Editing a minibinder against a uL30-like ribosomal protein domain

The target was the large ribosomal subunit protein uL30-like ferredoxin-like fold domain-containing protein.

Target sequence: MIAIIRMRGEAGTRRDVIDTFKMLRLKKIYSARLIEKTSQNIGMIRKIDNFAAWGEASEEIEKILEKPMGLKPPKGGLKSKKLKYPRGDIGYCGDKINDLIKKMI

Starting minibinder sequence: DKELEELLKKLIRMIDEKSGEPPVDIADDILDILEEKGIMDFREAQKMIEVVMRHKDDPKSVMLREFKKALRKFMRKKMAQ

Modelled complex:
């Protein structure tokens, strides 16, 4: 399963990004959910790659995100909401998504 | 099942009362309720939101009508189980 966190709000975003977040039901900043690794879902993730953090969920995180949830702002803050991992916190971060989610519970 | 039928009637009223709001937001609120009650899982909810998004360029009344149709079909299937 892929864990995904919405990292940016709607202000100044293109319609295709807005529509993709609607399809994924990630309505608010810091909304998080599990997503199946299907070609359709991966295609949607690529459209929002600059607006979300995502990676492979551990078994622990799969249990926590059994239901989609709103996360808190991360303890210790973020490196950057504008820069891709590893310089910032945006985009694909592999198994590091699990450490990020733990800071946001 | 009387409880599920009463819930369906309540959800339809909520949709009608909220008709001034964006249809996707209305659908999201309804699907959140069904997920919280354990009646709908995340895959079922994703399919339901896809119904609304299929009609994203149609009038709001069409989007809501199609969502209500899908919602009734889903709930009636649950009542038959």
């Amino acid at each position: 399963m892929i864990a995904i966190i919405r990292m940016r709000g709607e202000a100044g975003t293109r319609r295709d990004v807005i529509d993709t977040f609607k399809m994924l039901r990630l309505k608010k900043i810091y909304s998080a959910r599990l997503i199946e690794k299907t070609s359709q879902n991966i295609g949607m993730i690529r459209k929002i790659d600059n607006f979300a953090a995502w990676g492979e969920a551990s078994e622990e995180i799969e249990k926590i995100l059994e239901k989609p949830m709103g996360l808190k702002p991360p303890k210790g803050g973020l490196k950057s909401k504008k820069l891709k991992y590893p310089r910032g916190d945006i985009g694909y971060c592999g198994d590091k998504i699990n450490d990020l989610i733990k800071k946001m519970i | 099942d009387k409880e599920l039928e009463e819930l369906l009637k309540k959800l339809i009223r909520m949709i009608d009362e909220k008709s001034g709001e964006p249809p996707v937001d209305i659908a999201d609120d309804i699907l959140d309720i069904l997920e919280e009650k354990g009646i709908m899982d995340f895959r079922e909810a994703q399919k339901m939101i896809e119904v609304v998004m299929r009609h994203k360029d149609d009038p709001k009344s069409v989007m809501l009508r199609e969502f209500k149709k899908a919602l009734r079909k889903f709930m009636r299937k649950k009542m038959a189980q």

All structures and binding effects described here were predicted by computer, and none was measured in a lab.

Round 1 tried E36D, shortening an acidic side chain in the binder's second helix. The starting design had no reliable placement on the target, so E36 had no assignable partners. The edit was predicted to impair binding. The variant could not be placed either, leaving no contacts to explain the result, and the start remained the running best.

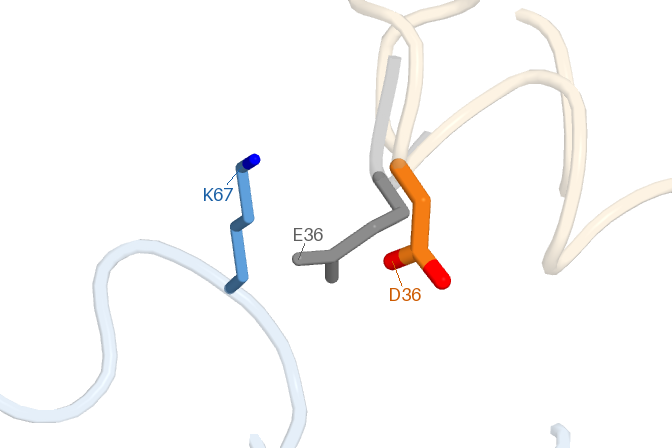
E36D with target K67, showing the old side chain in gray, the new one in orange and the target residue in blue. Dashes in these pictures mark polar contacts in a single prediction; the text follows the consensus of the predictions, so the two can differ.

Round 2 combined L31E + K56R, putting a charge in place of a helix 2 leucine and swapping a loop lysine for arginine. What the old residues touched was unknown. The pair was expected to reduce affinity. The binder's position stayed uncertain, and the effects of the two edits could not be separated.

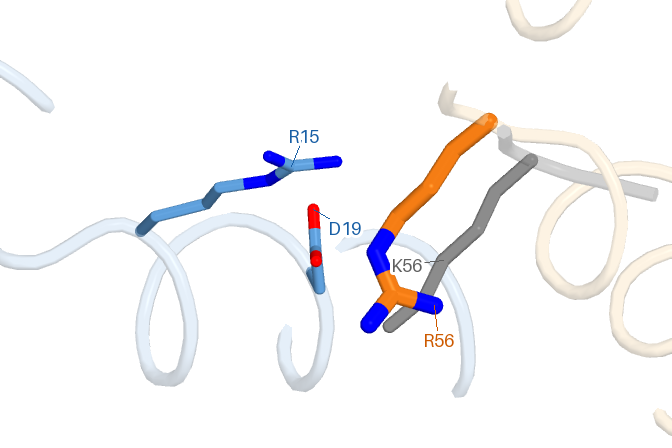
Binder edit K56R with target R15 and D19.

In round 3, L31M + E50Q gave helix 2 a more flexible hydrophobic residue and removed a negative charge from helix 3, again at positions without established partners. This variant was predicted to bind worse than the start. No dependable complex emerged to suggest why.

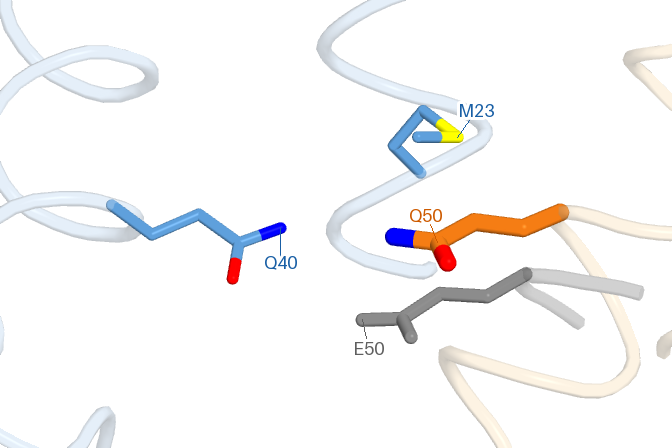
E50Q on the binder, shown with target M23 and Q40.

Round 4 made E36Q + A45V, neutralizing a helix 2 glutamate and adding a branched side chain to helix 3. Neither original residue had contacts that could be trusted. The result was a predicted loss, still without a settled binding geometry, and both edits were dropped.

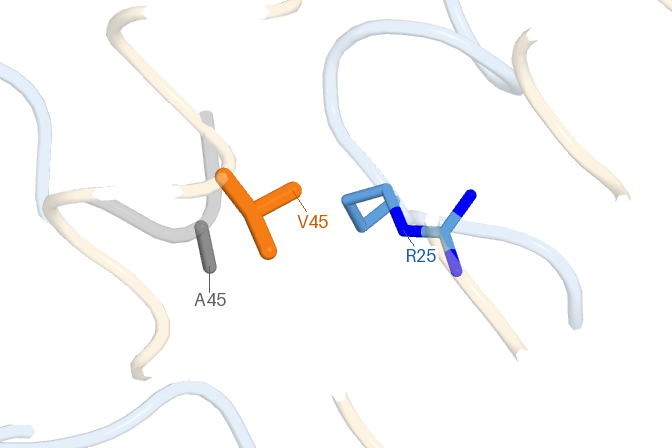
A close view of A45V and target R25.

Round 5 tested V24Q + R43T, replacing a helix 2 valine with a polar amide and a helix 3 arginine with a small neutral residue. Their partners in the starting design were likewise undefined. The variant was expected to be a weaker binder. Its placement remained unresolved, so no particular interaction could be blamed.

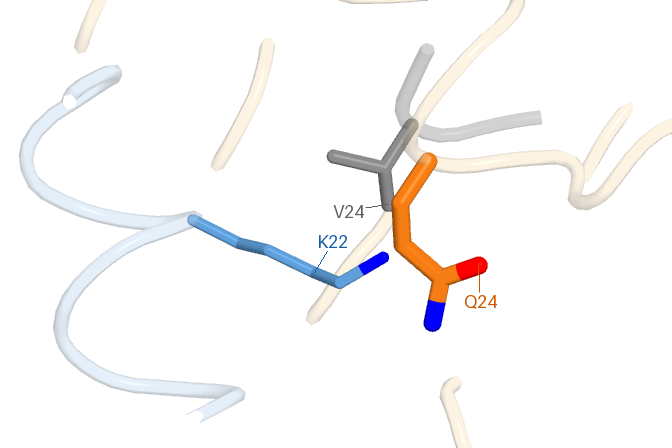
V24Q in the binder alongside target K22.

Round 6 introduced P22D in the loop leading into helix 2, where the proline had no identifiable partner. The edit was expected to enhance affinity greatly, and the variant became the running best. The binder now took a defined position, with helices 2 and 3 against the target. D22 itself only grazed target K22, too little to explain so large an effect. The added negative charge may have suited the basic patch around target K22, R25 and K27, or removing the rigid proline may have let the loop adjust.

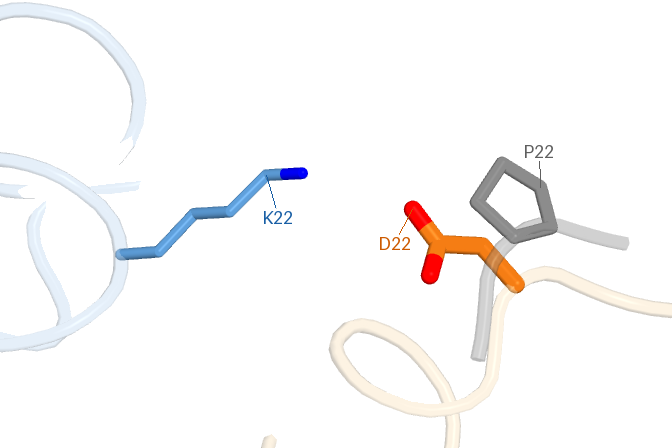
Binder edit P22D with the target's K22.

Round 7 added I49M in helix 3, where isoleucine rested against target M23 and R25. This brought a predicted gain and was carried forward with P22D. Methionine kept the same partners, so any benefit probably lay in the fit: its unbranched, flexible chain may have settled more comfortably against the target methionine and the nonpolar stem of the arginine.

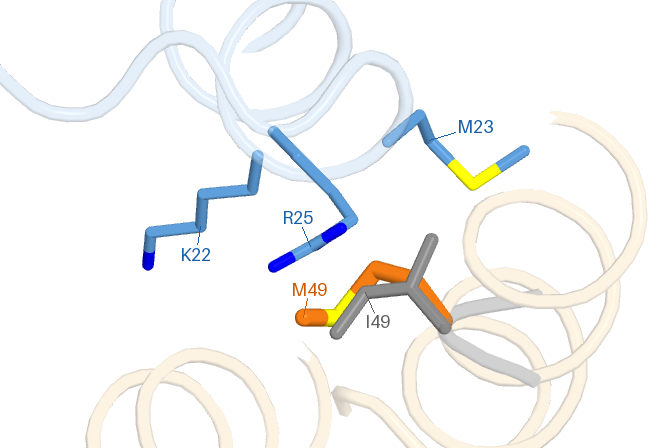
I49M shown with target K22, M23 and R25.

Round 8 tried D32W in helix 2. The aspartate formed salt bridges with target R25 and R33 and lay against target P68. The variant was predicted to bind far worse. Tryptophan still reached P68 but could not replace the charge pairing, the likeliest cause. Binder F42 also came away from target L34 and I35, and a new hydrogen bond from binder E50 to target Q40 did not compensate.

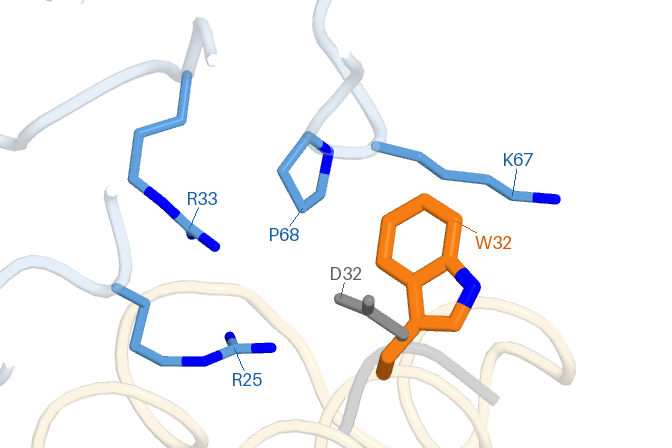
D32W with target R25, R33, K67 and P68.

Round 9 paired D25N + D57E. Binder D25, in helix 2, made a salt bridge with target K27, as did loop residue D57 with target R15. Predicted affinity was essentially unchanged, and the running best stayed as it was. N25 merely brushed K27, E57 preserved the bridge to R15, and binder K56 no longer sat close to that like-charged arginine. A lost attraction and a relieved repulsion may have cancelled, or both may have mattered little.

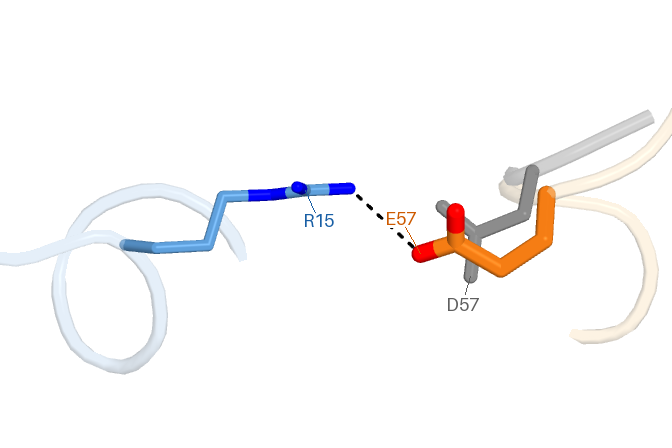
The binder's D57E edit and target R15.

Round 10 changed helix 3 with F42M + Q46Y. The phenylalanine covered target M1, L34, I35 and E36, while the glutamine hydrogen-bonded to target N41. A large predicted loss followed. M42 retained only M1 and L34. Y46 gave up N41 to lie against target L24 and R25 and bond to the backbone of target L34, and binder D32 left target P68. The tyrosine's new contacts apparently did not make up for those lost, though either edit could have been responsible.

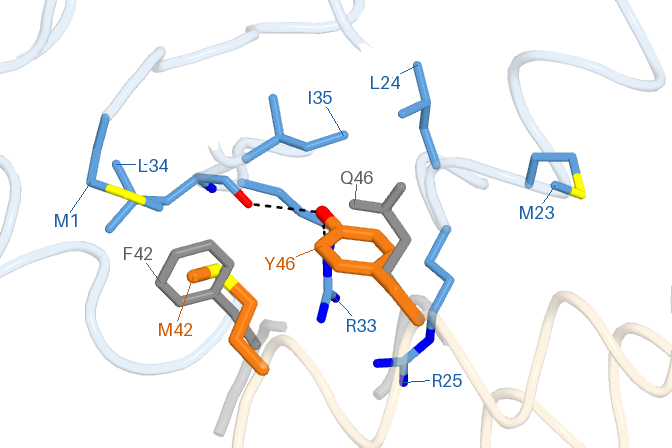
F42M + Q46Y with target M1, M23, L24, R25, R33, L34 and I35.

Round 11 made Q46N alone, shortening the side chain that bonded to target N41 by one carbon while keeping its amide. This was predicted to impair binding severely, and the binder could no longer be placed reliably. Glutamine's reach therefore seemed important: asparagine was perhaps too short for the bond, and the earlier tyrosine had not made it either.

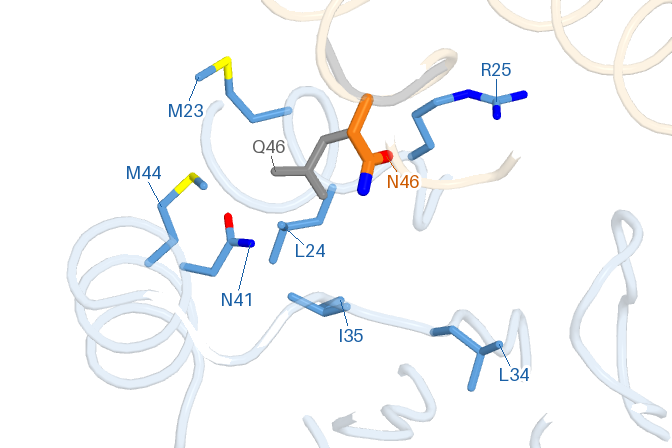
Q46N laid onto the earlier design's pose, with target residues including L34, I35, N41 and M44.

In round 12, E50W put a bulky aromatic ring in helix 3 where glutamate had leaned on target M23. The variant was expected to be a much weaker binder. It lost its defined position on the target, leaving no new contacts to inspect. A neighboring methionine might seem to invite a hydrophobic residue, but there may simply have been no room for tryptophan.

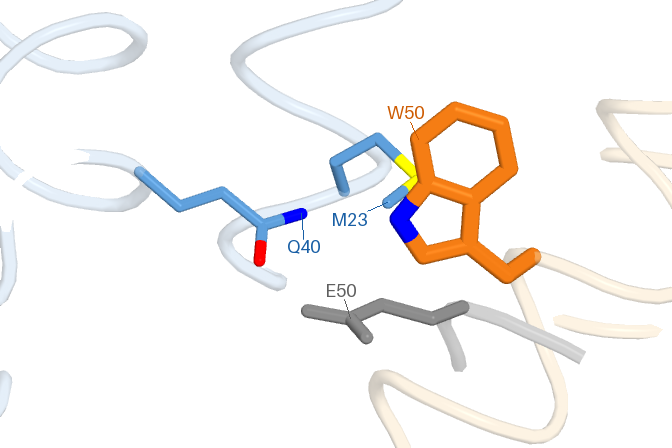
E50W beside target M23 and Q40.

Round 13 tested F42D, replacing the ring that spanned target M1, L34, I35 and E36 with a short acid. It was expected to reduce affinity sharply. D42 instead made a salt bridge with target R33 and touched target P68, while binder D32 and E35 lost their bridges to R33 and D32 lost P68. Binder D28 gained a bridge to target K27. The new aspartate seemed to vacate a largely hydrophobic patch only to compete for an arginine that already had partners.

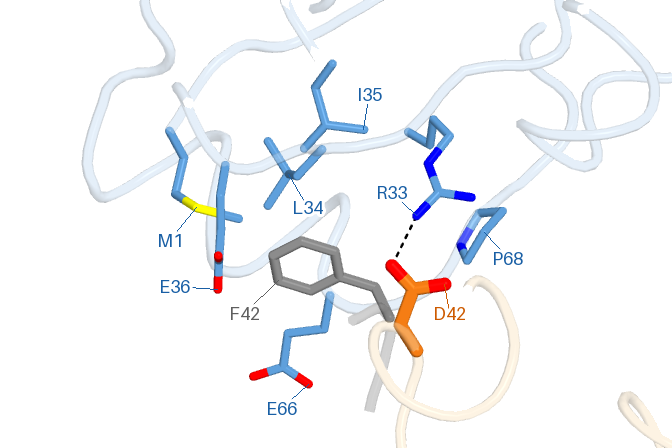
F42D with target M1, R33, L34, I35, E36, E66 and P68.

Round 14 examined K56R by itself. The loop lysine lay against target D19 in a salt bridge, close to the positive charge of target R15. The outcome was a large predicted loss. Arginine kept both the bridge and the like-charged neighbor but lost the close packing on D19. Farther away, binder D32 parted from target R33 and P68, and binder F42 from target L34, although binder E50 bonded to target Q40. The broader arginine head may have shifted the whole binder.

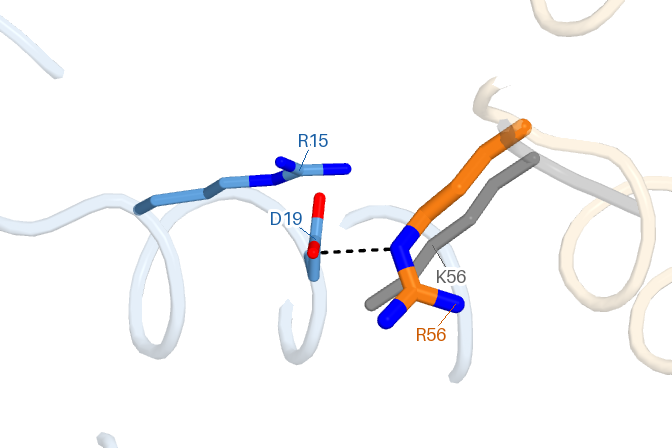
K56R in the binder loop, with target R15 and D19.

Round 15 tried F42W, enlarging the aromatic side chain that sat on target M1, L34, I35 and E36. This design was predicted to bind much worse. Tryptophan held the other partners but missed L34, binder D32 and E35 lost their bridges to target R33, and D32 slipped off target P68. Together with the methionine and aspartate variants, this suggested that phenylalanine's particular shape both filled the patch and kept helix 2 seated.

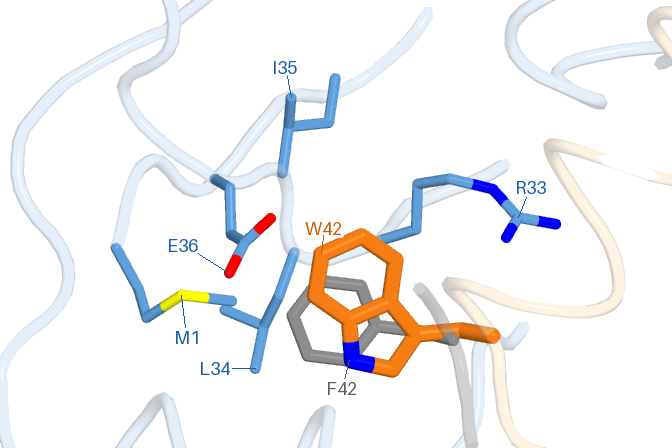
F42W shown with target M1, R33, L34, I35 and E36.

Round 16 made L31A, trimming the helix 2 leucine that pressed against target R25. The edit was predicted to impair binding heavily, and no trustworthy arrangement of the complex remained. Leucine probably supported the arginine where the binder's acids could reach it, though it may also have steadied the binder's own fold.

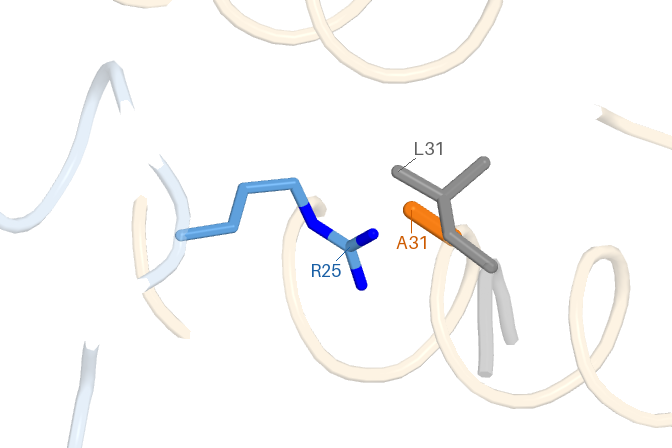
Binder edit L31A next to target R25.

Round 17 exchanged one basic residue for another with R43K in helix 3. The arginine lay along target E36 and formed a salt bridge with it. The variant was expected to be a weaker binder. Lysine kept both interactions, while binder D32 lost touch with target P68 and binder E50 gained a hydrogen bond to target Q40. These small differences did not clearly explain the result.

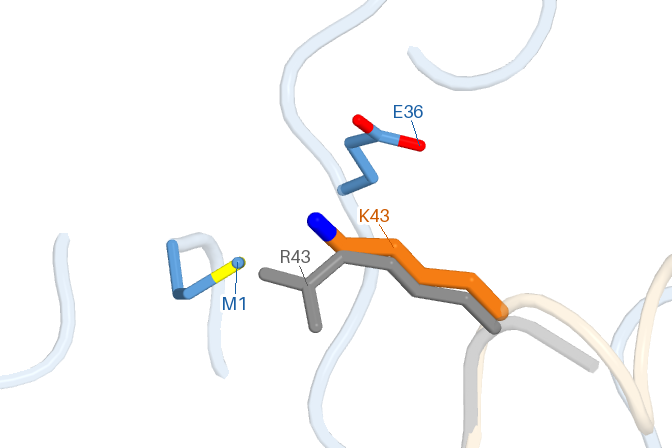
R43K with the target's M1 and E36.

Round 18 applied I30A + E36R in helix 2 of the running best, which still carried only P22D + I49M. Binder I30 had no lasting contact with the target, and binder E36 made a backbone hydrogen bond to target K67. The pair was predicted to improve binding and was kept. R36 preserved that bond, added one to the backbone of target P68 and rested against that proline, while A30 stayed out of the interface. The arginine's reach offered a plausible explanation, but neither edit was tested alone.

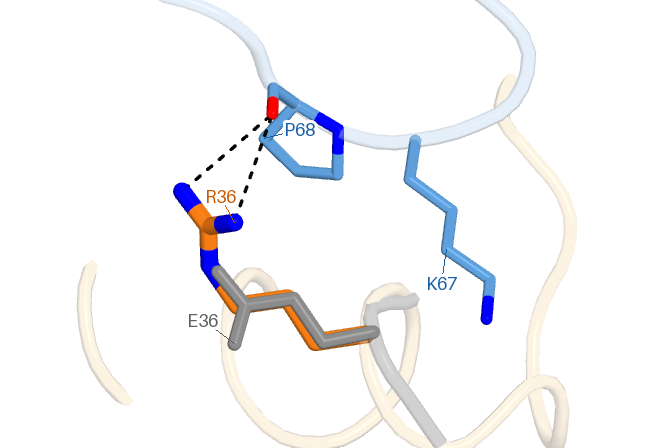
Binder edit E36R with target K67 and P68.

Round 19 made D32W on this new running best, where the aspartate still bridged to target R25 and R33 and touched target P68. It gave a predicted loss, milder than in round 8, and was not kept. Tryptophan traded the bridges for contact with target P68 and M69, and binder R36 lost its bond to target K67 and its packing on P68. Binder D25 switched from target K27 to K22, while binder D28 and D29 engaged K27. That rearrangement may have partly offset the missing charge pairing.

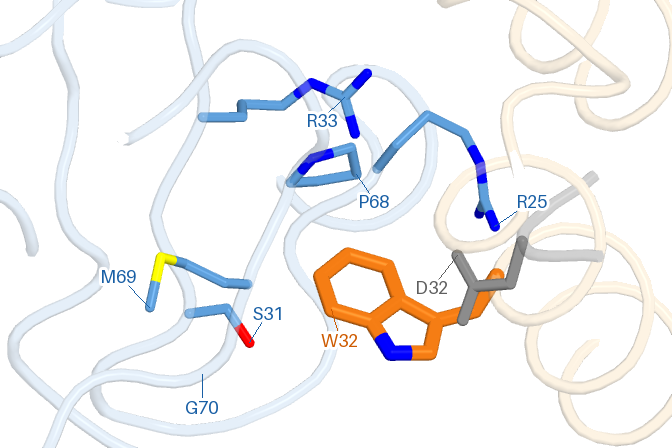
D32W with target R25, S31, R33, P68, M69 and G70.

The best design overall came from round 18 and carried P22D + I30A + E36R + I49M. It was predicted to bind far better than the start, with a confidently modelled interface.

Final sequence: DKELEELLKKLIRMIDEKSGEDPVDIADDALDILERKGIMDFREAQKMMEVVMRHKDDPKSVMLREFKKALRKFMRKKMAQ

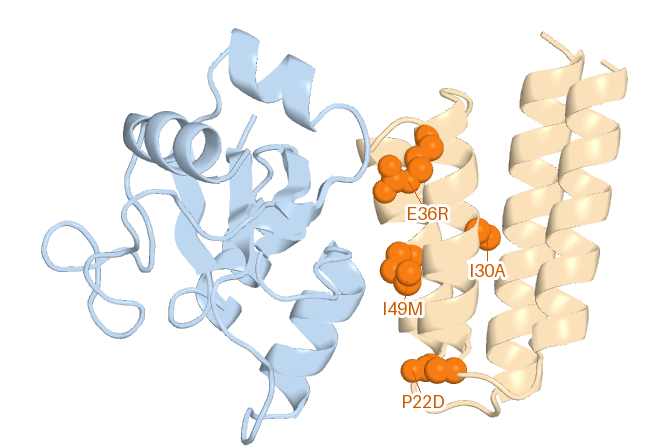
The whole final complex, with the target in pale blue, the binder in pale orange and the side chains that differ from the start as orange spheres.

Against this target, the predictions favored an acidic face on helix 2. Binder D25 paired with target K27, D28 with target R25, and D32 and E35 with target R25 and R33. Nonpolar side chains backed these up, with binder V24 against target K22 and binder L31 against target R25. Aspartate in place of proline at binder position 22 was favored despite little direct contact. Arginine at binder position 36, introduced together with A30, engaged the target's K67 and P68 loop.

On helix 3, the predictions favored a close match of shape: phenylalanine at 42 for the patch around target M1, L34 and I35, arginine at 43 for target E36, and glutamine at 46 for target N41. Binder M49 and M53 supplied flexible packing around target M23, although position 53 was never varied, and binder E50 touched M23 while bonding to target Q40. In the following loop, binder K56 and D57 complemented target D19 and R15, with glutamate apparently tolerated at 57.

The predictions argued against putting tryptophan at binder positions 32, 42 or 50, shrinking L31 to alanine, or placing an acid at 42. Even the conservative-looking Q46N, K56R and R43K were expected to reduce affinity, so at those positions the length and shape of the side chain appeared to matter along with its charge or polarity.